Engineer: How does a binder cover a greasy surface lined with acidic side chains while satisfying the polar backbone around it? That is the problem at this site on TsaE, a tRNA threonylcarbamoyladenosine biosynthesis protein from Thermotogaceae.

The target is: MRRVFGCLDRKAFAKFAEVFADLLEPGVVVLLAGELGSGKTSFVKHCASRLGLDPAQVRSPTFSLVNVYEGKIKVYHIDLYRIDTDVELLMELEEILERGDGVVFVEWADRIGSFWTGEEIKITFDFCENGRIVSVEVQNERLLSELSKRWSRVAQI

The starting minibinder is: SKEDEKGGPRARKKRLLRMHAILNGFLINLIQANIDHSRRQLAEAEASGDDAGGREERIRRLKDNIRKLEALKARRAAARDRYRRAAAAV

Analyst: The structures are modelled, so every effect on binding is a prediction rather than a measurement. Each candidate is compared with the baseline, the best design so far.

Engineer: What happens with R15N, I22K and A33V in the binder's second helix, plus L69V in its third?

Analyst: Predicted affinity is far lower. In the baseline, binder R15 forms a salt bridge with target E25, while I22 and L69 meet target V29 and V87 respectively. The candidate has no reliable placement, and the changes' effects cannot be separated here.

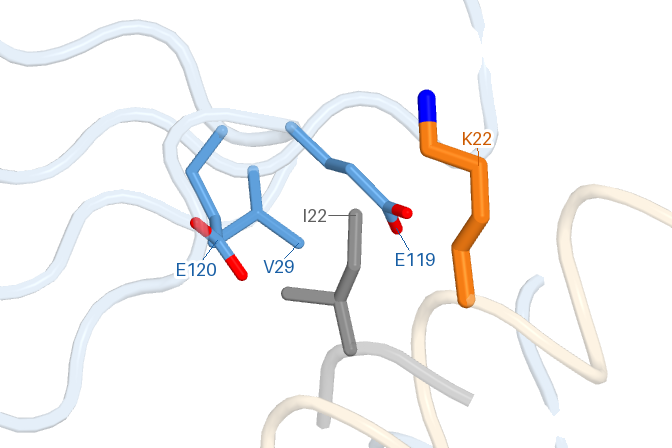
I22K is shown near target V29, E119 and E120, with the old side chain gray, the new one orange and target residues blue. In every panel, a dashed line is a polar contact in that particular model; the text goes by what most predictions agree on, which may be fewer bonds.

Engineer: And F26D with L72I?

Analyst: The modelled interface deteriorates sharply. Binder F26 originally rests against target V29 and L31, and L72 against target M91. Burying a charged aspartate there is probably costly, though it is not tested alone.

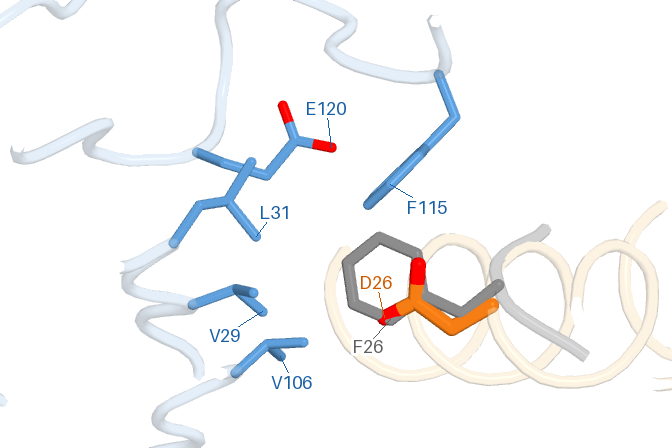
F26D is overlaid on the baseline pose near target V29, L31 and F115.

Engineer: What does I22K do by itself?

Analyst: It comes out far behind in the prediction, with no dependable pose. The isoleucine lies against target V29 and E120. Despite that nearby acid, lysine seems a poor substitute for a branched hydrocarbon.

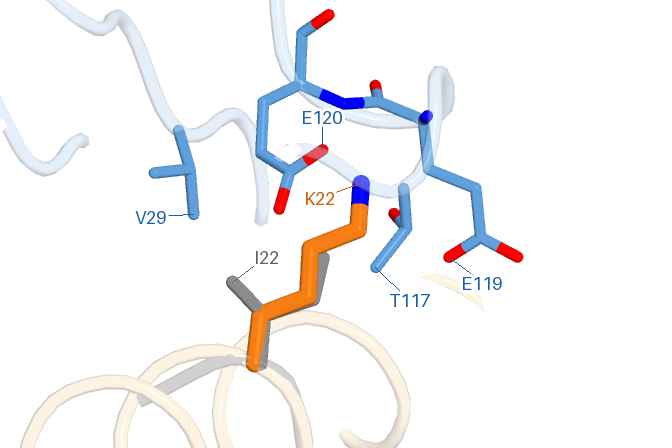
I22K is overlaid on the baseline pose beside target V29, T117 and E120.

Engineer: How about M19N, L23V, L72Y and R76K together?

Analyst: The modelled interaction gets much weaker. Binder M19 and L23 normally cover target V29, L97 and V104, while R76 pairs with target E94 and E98. Shorter side chains may leave that hydrophobic patch uncovered, but no trustworthy pose confirms it.

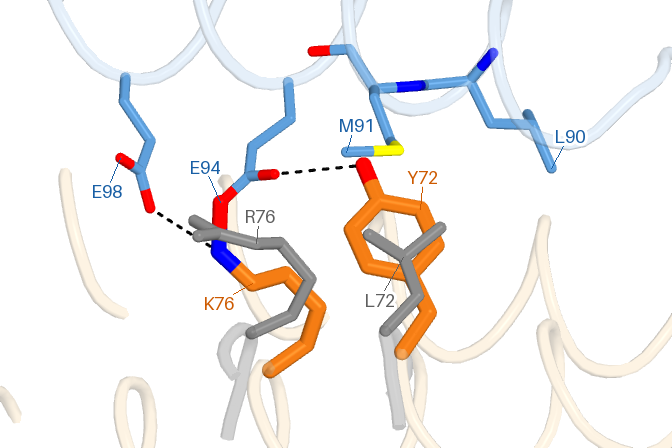
L72Y and R76K appear with target M91, E94 and E98.

Engineer: What about L23M and L27I, a helical turn apart?

Analyst: Predicted affinity is about the same, so the starting design remains the baseline. Methionine keeps the old contacts and adds target V29 and V106, while isoleucine keeps target L93 and trades E94 for L97. This patch apparently tolerates similar hydrophobic residues.

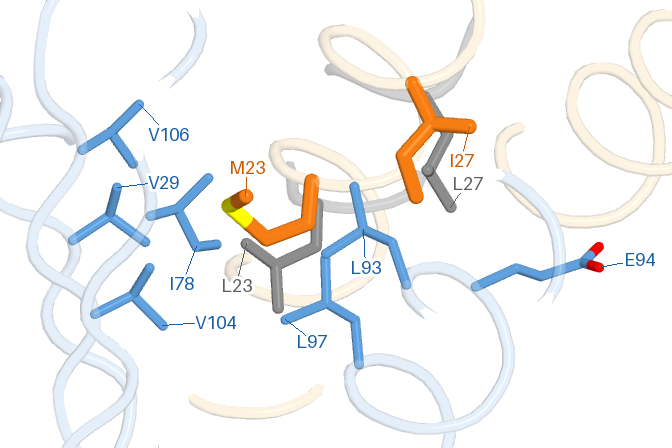
L23M and L27I sit among target V29, L93, L97 and V104.

Engineer: And F26I?

Analyst: Predicted affinity is higher, and F26I enters the baseline. The side chain switches from target V29 and L31 to F115. Binder R18 gains a salt bridge to target E119, and N29 a hydrogen bond to the target's I112 backbone. The smaller hydrophobe may let the helix settle better.

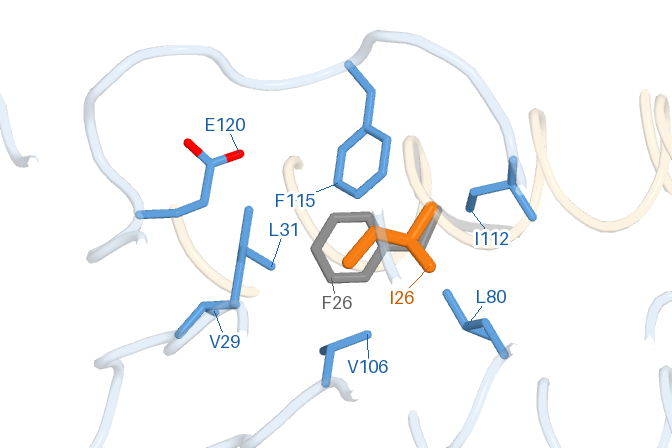
F26I is drawn with target V29, L31, I112 and F115.

Engineer: What follows from M19R?

Analyst: Predicted affinity is much lower, and the binder's position becomes uncertain. Methionine fits against target G27, V29 and G100, where a bulky, charged group probably lacks room or water.

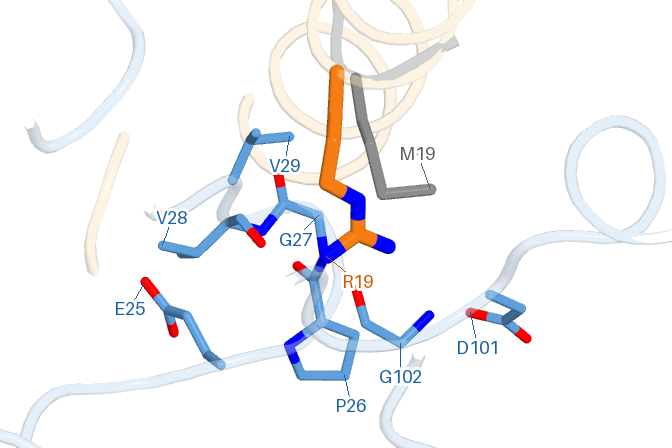
M19R is superimposed on the baseline pose near target G27, V29 and D101.

Engineer: How does N29L fare?

Analyst: The modelled interface deteriorates. Leucine still touches target I112 and F115, but cannot make asparagine's hydrogen bond to the I112 backbone, which likely explains the loss.

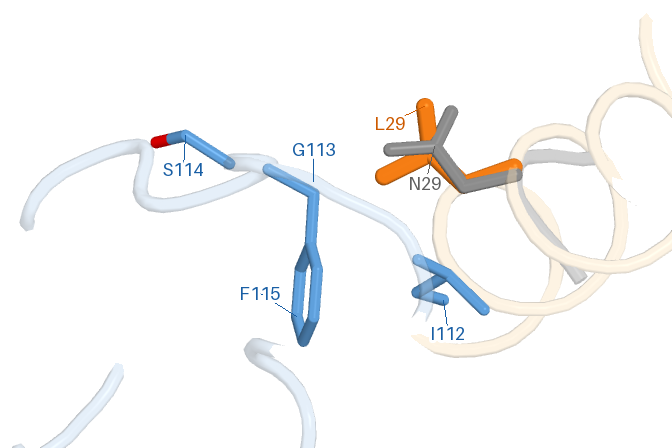
N29L faces the target loop from I112 to F115.

Engineer: And the neighbours R15Q and L16V?

Analyst: That pair comes out behind in the prediction. Glutamine keeps the hydrogen bond to the target's P26 backbone but loses the E25 salt bridge. Valine only grazes target P26 and D101, which leucine reaches fully. Either loss could matter.

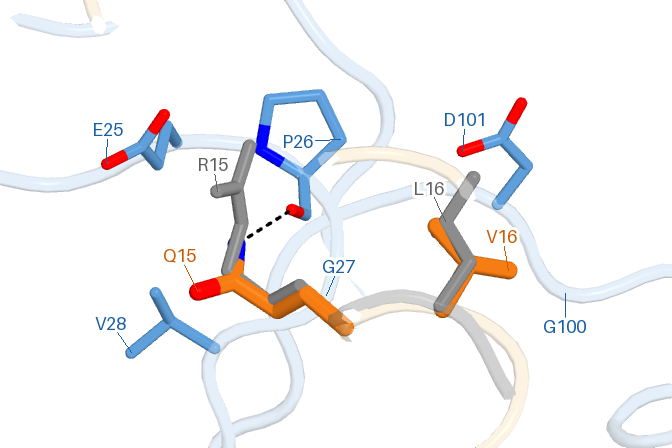
R15Q and L16V lie beside target E25, P26, G27 and D101.

Engineer: In the third helix, what about N65R with L72F?

Analyst: The modelled interaction gets stronger, and both changes carry forward. Where asparagine only brushes target V87, arginine lies against it and hydrogen-bonds to the T85 backbone. Phenylalanine extends leucine's contact with target M91 to L90 and E94. Greater reach may help at either position, although binder R76 loses its salt bridge to target E98.

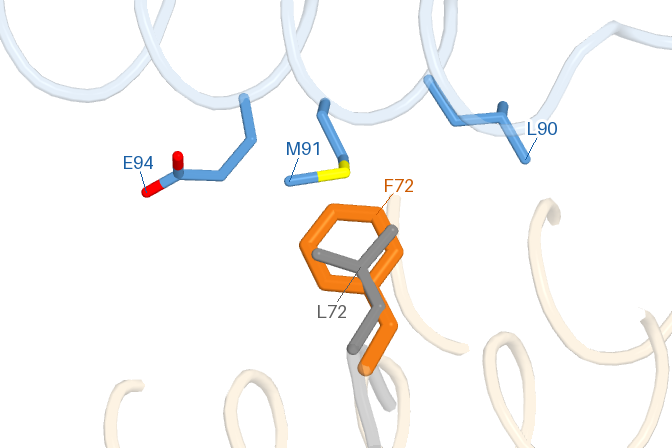
L72F is shown against target L90, M91 and E94.

Engineer: Suppose R15F, L23F, L27Y and N34V come together?

Analyst: The candidate falls far behind in the prediction, without a credible pose. It removes the polar groups through which binder R15 and N34 bond to the target backbone, and its rings may crowd target L93, L97 and V104. No single cause is isolated.

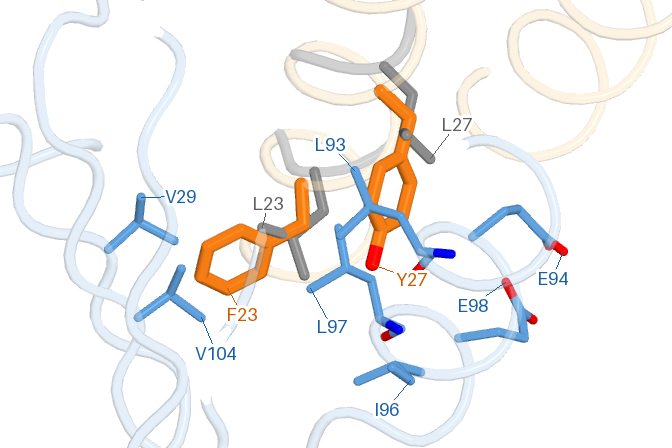
L27Y and L23F are overlaid on the baseline pose near target L93, L97 and V104.

Engineer: What does N29I give?

Analyst: Predicted affinity is lower. Like leucine, isoleucine retains contact with target I112 and F115 but forfeits the backbone hydrogen bond. Other contacts shift too, yet the shared loss suggests that the amide matters.

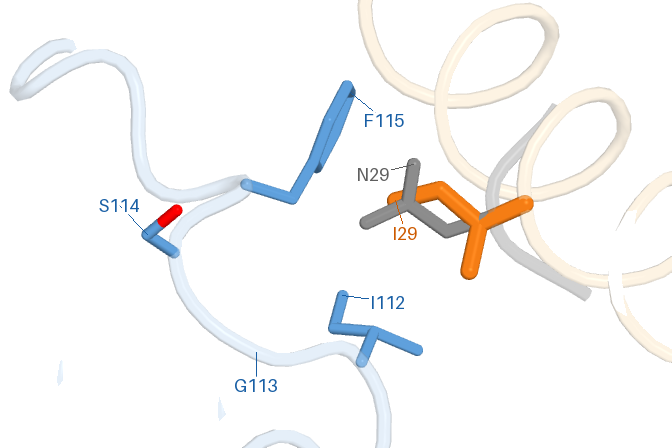
N29I appears beside target I112, S114 and F115.

Engineer: And N29P, N34V, F72L and A77E?

Analyst: The modelled interface deteriorates greatly. Binder positions 29 and 34 lose hydrogen bonds to the target backbone at I112, I83 and T85, and L72 merely skims target M91 and E94. Position 77 has no lasting contact either way. Proline may also distort the helix, so several causes are plausible.

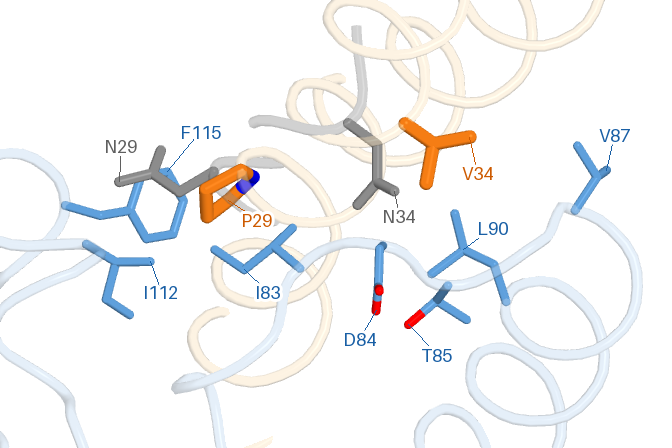
N34V and N29P are drawn with target I83, T85 and I112.

Engineer: What about Y83A, near the binder's end?

Analyst: The modelled interaction gets weaker. Tyrosine leans on target E98 and hydrogen-bonds to it, and alanine does neither. Binder H20 also loses packing against target E98 and G100, suggesting that the tyrosine supports this edge.

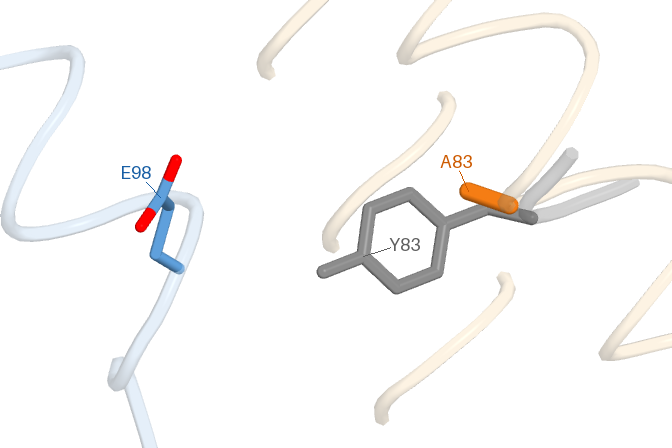
Y83A is shown opposite target E98.

Engineer: How about E5Y and K6W in the first helix, with L30Y and I31T in the second?

Analyst: The modelled interface improves, and all four join the baseline. Binder positions 5 and 6 previously have no steady contact. Now Y5 meets target L23, R142, L143 and E146, while W6 meets target E25, V28 and L143. Binder Y30 keeps leucine's contacts with target L90 and I112, adds L65 and L80, and hydrogen-bonds to T85 and the R82 backbone. Binder T31 hardly reaches the target. The aromatics plausibly help by covering more surface, but their separate contributions are unknown.

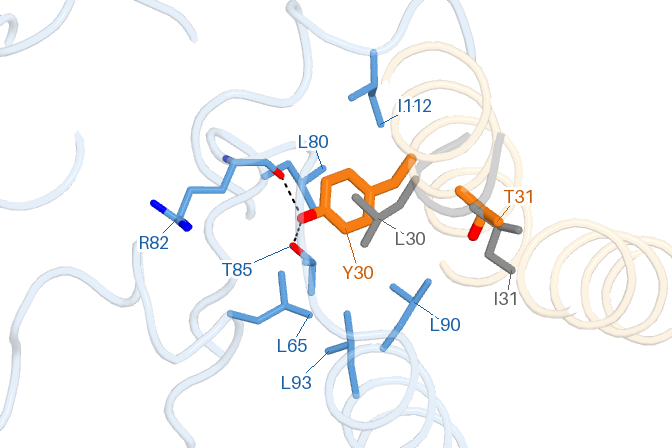
L30Y and I31T sit among target L65, L80, R82, T85 and L90.

Engineer: What happens with R15N and R65Y?

Analyst: This candidate comes out behind in the prediction. Tyrosine preserves the bond to the target's T85 backbone, whereas the short asparagine loses the one to P26. That makes position 15 a suspect, although binder K2 and N29 also lose hydrogen bonds.

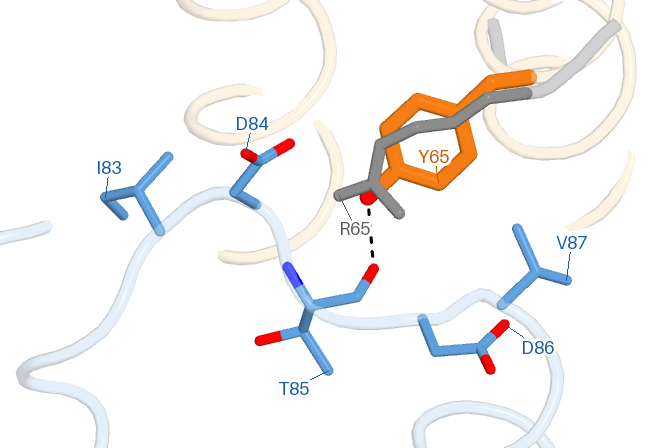
R65Y lies alongside target T85, D86 and V87.

Engineer: And N29Y with R65K?

Analyst: Predicted affinity is far lower. Tyrosine gives up hydrogen bonds to the target backbone at I112 and S114, and lysine the one at T85. Binder I26 and Y30 also lose contacts, so the disturbance appears to spread.

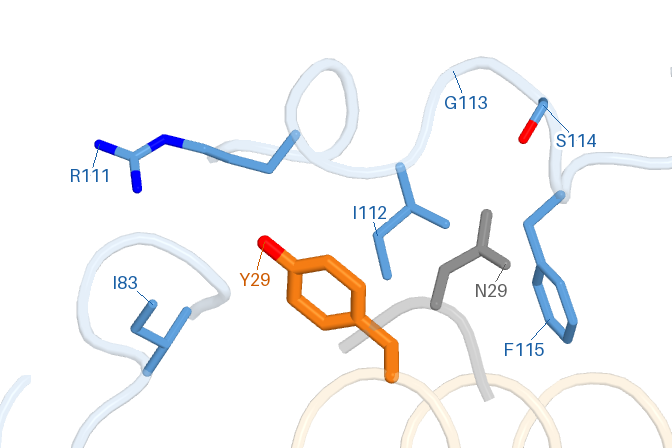
N29Y is drawn with target I83, I112 and S114.

Engineer: Which design is best overall?

Analyst: The one carrying E5Y, K6W, F26I, L30Y, I31T, N65R and L72F. It comes out far ahead of the start in the prediction, with a confidently modelled interface.

Its sequence is: SKEDYWGGPRARKKRLLRMHAILNGILINYTQANIDHSRRQLAEAEASGDDAGGREERIRRLKDRIRKLEAFKARRAAARDRYRRAAAAV

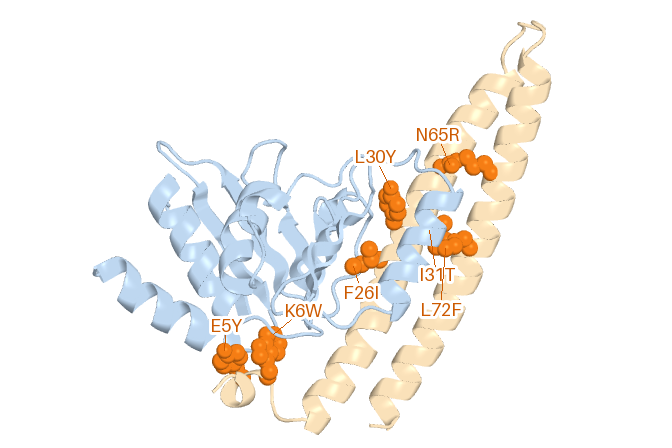
The whole complex shows the target in pale blue and the binder in pale orange, with changed side chains as orange spheres.

Engineer: So what does this target want from a binder?

Analyst: The predictions favor a hydrophobic stripe at binder positions 19, 22, 23, 26 and 27, with isoleucine over phenylalanine at 26. Around it, they favor side chains that hydrogen-bond to the target backbone, most clearly N29 and probably R15, N34 and R65, plus Y83 facing target E98. Aromatics at binder positions 5, 6, 30 and 72 broaden the modelled interface, though their support comes only from combined changes.

The predictions argue against charge in the stripe, even near target acids, against replacing N29 with a hydrophobe, and against trimming Y83 to alanine.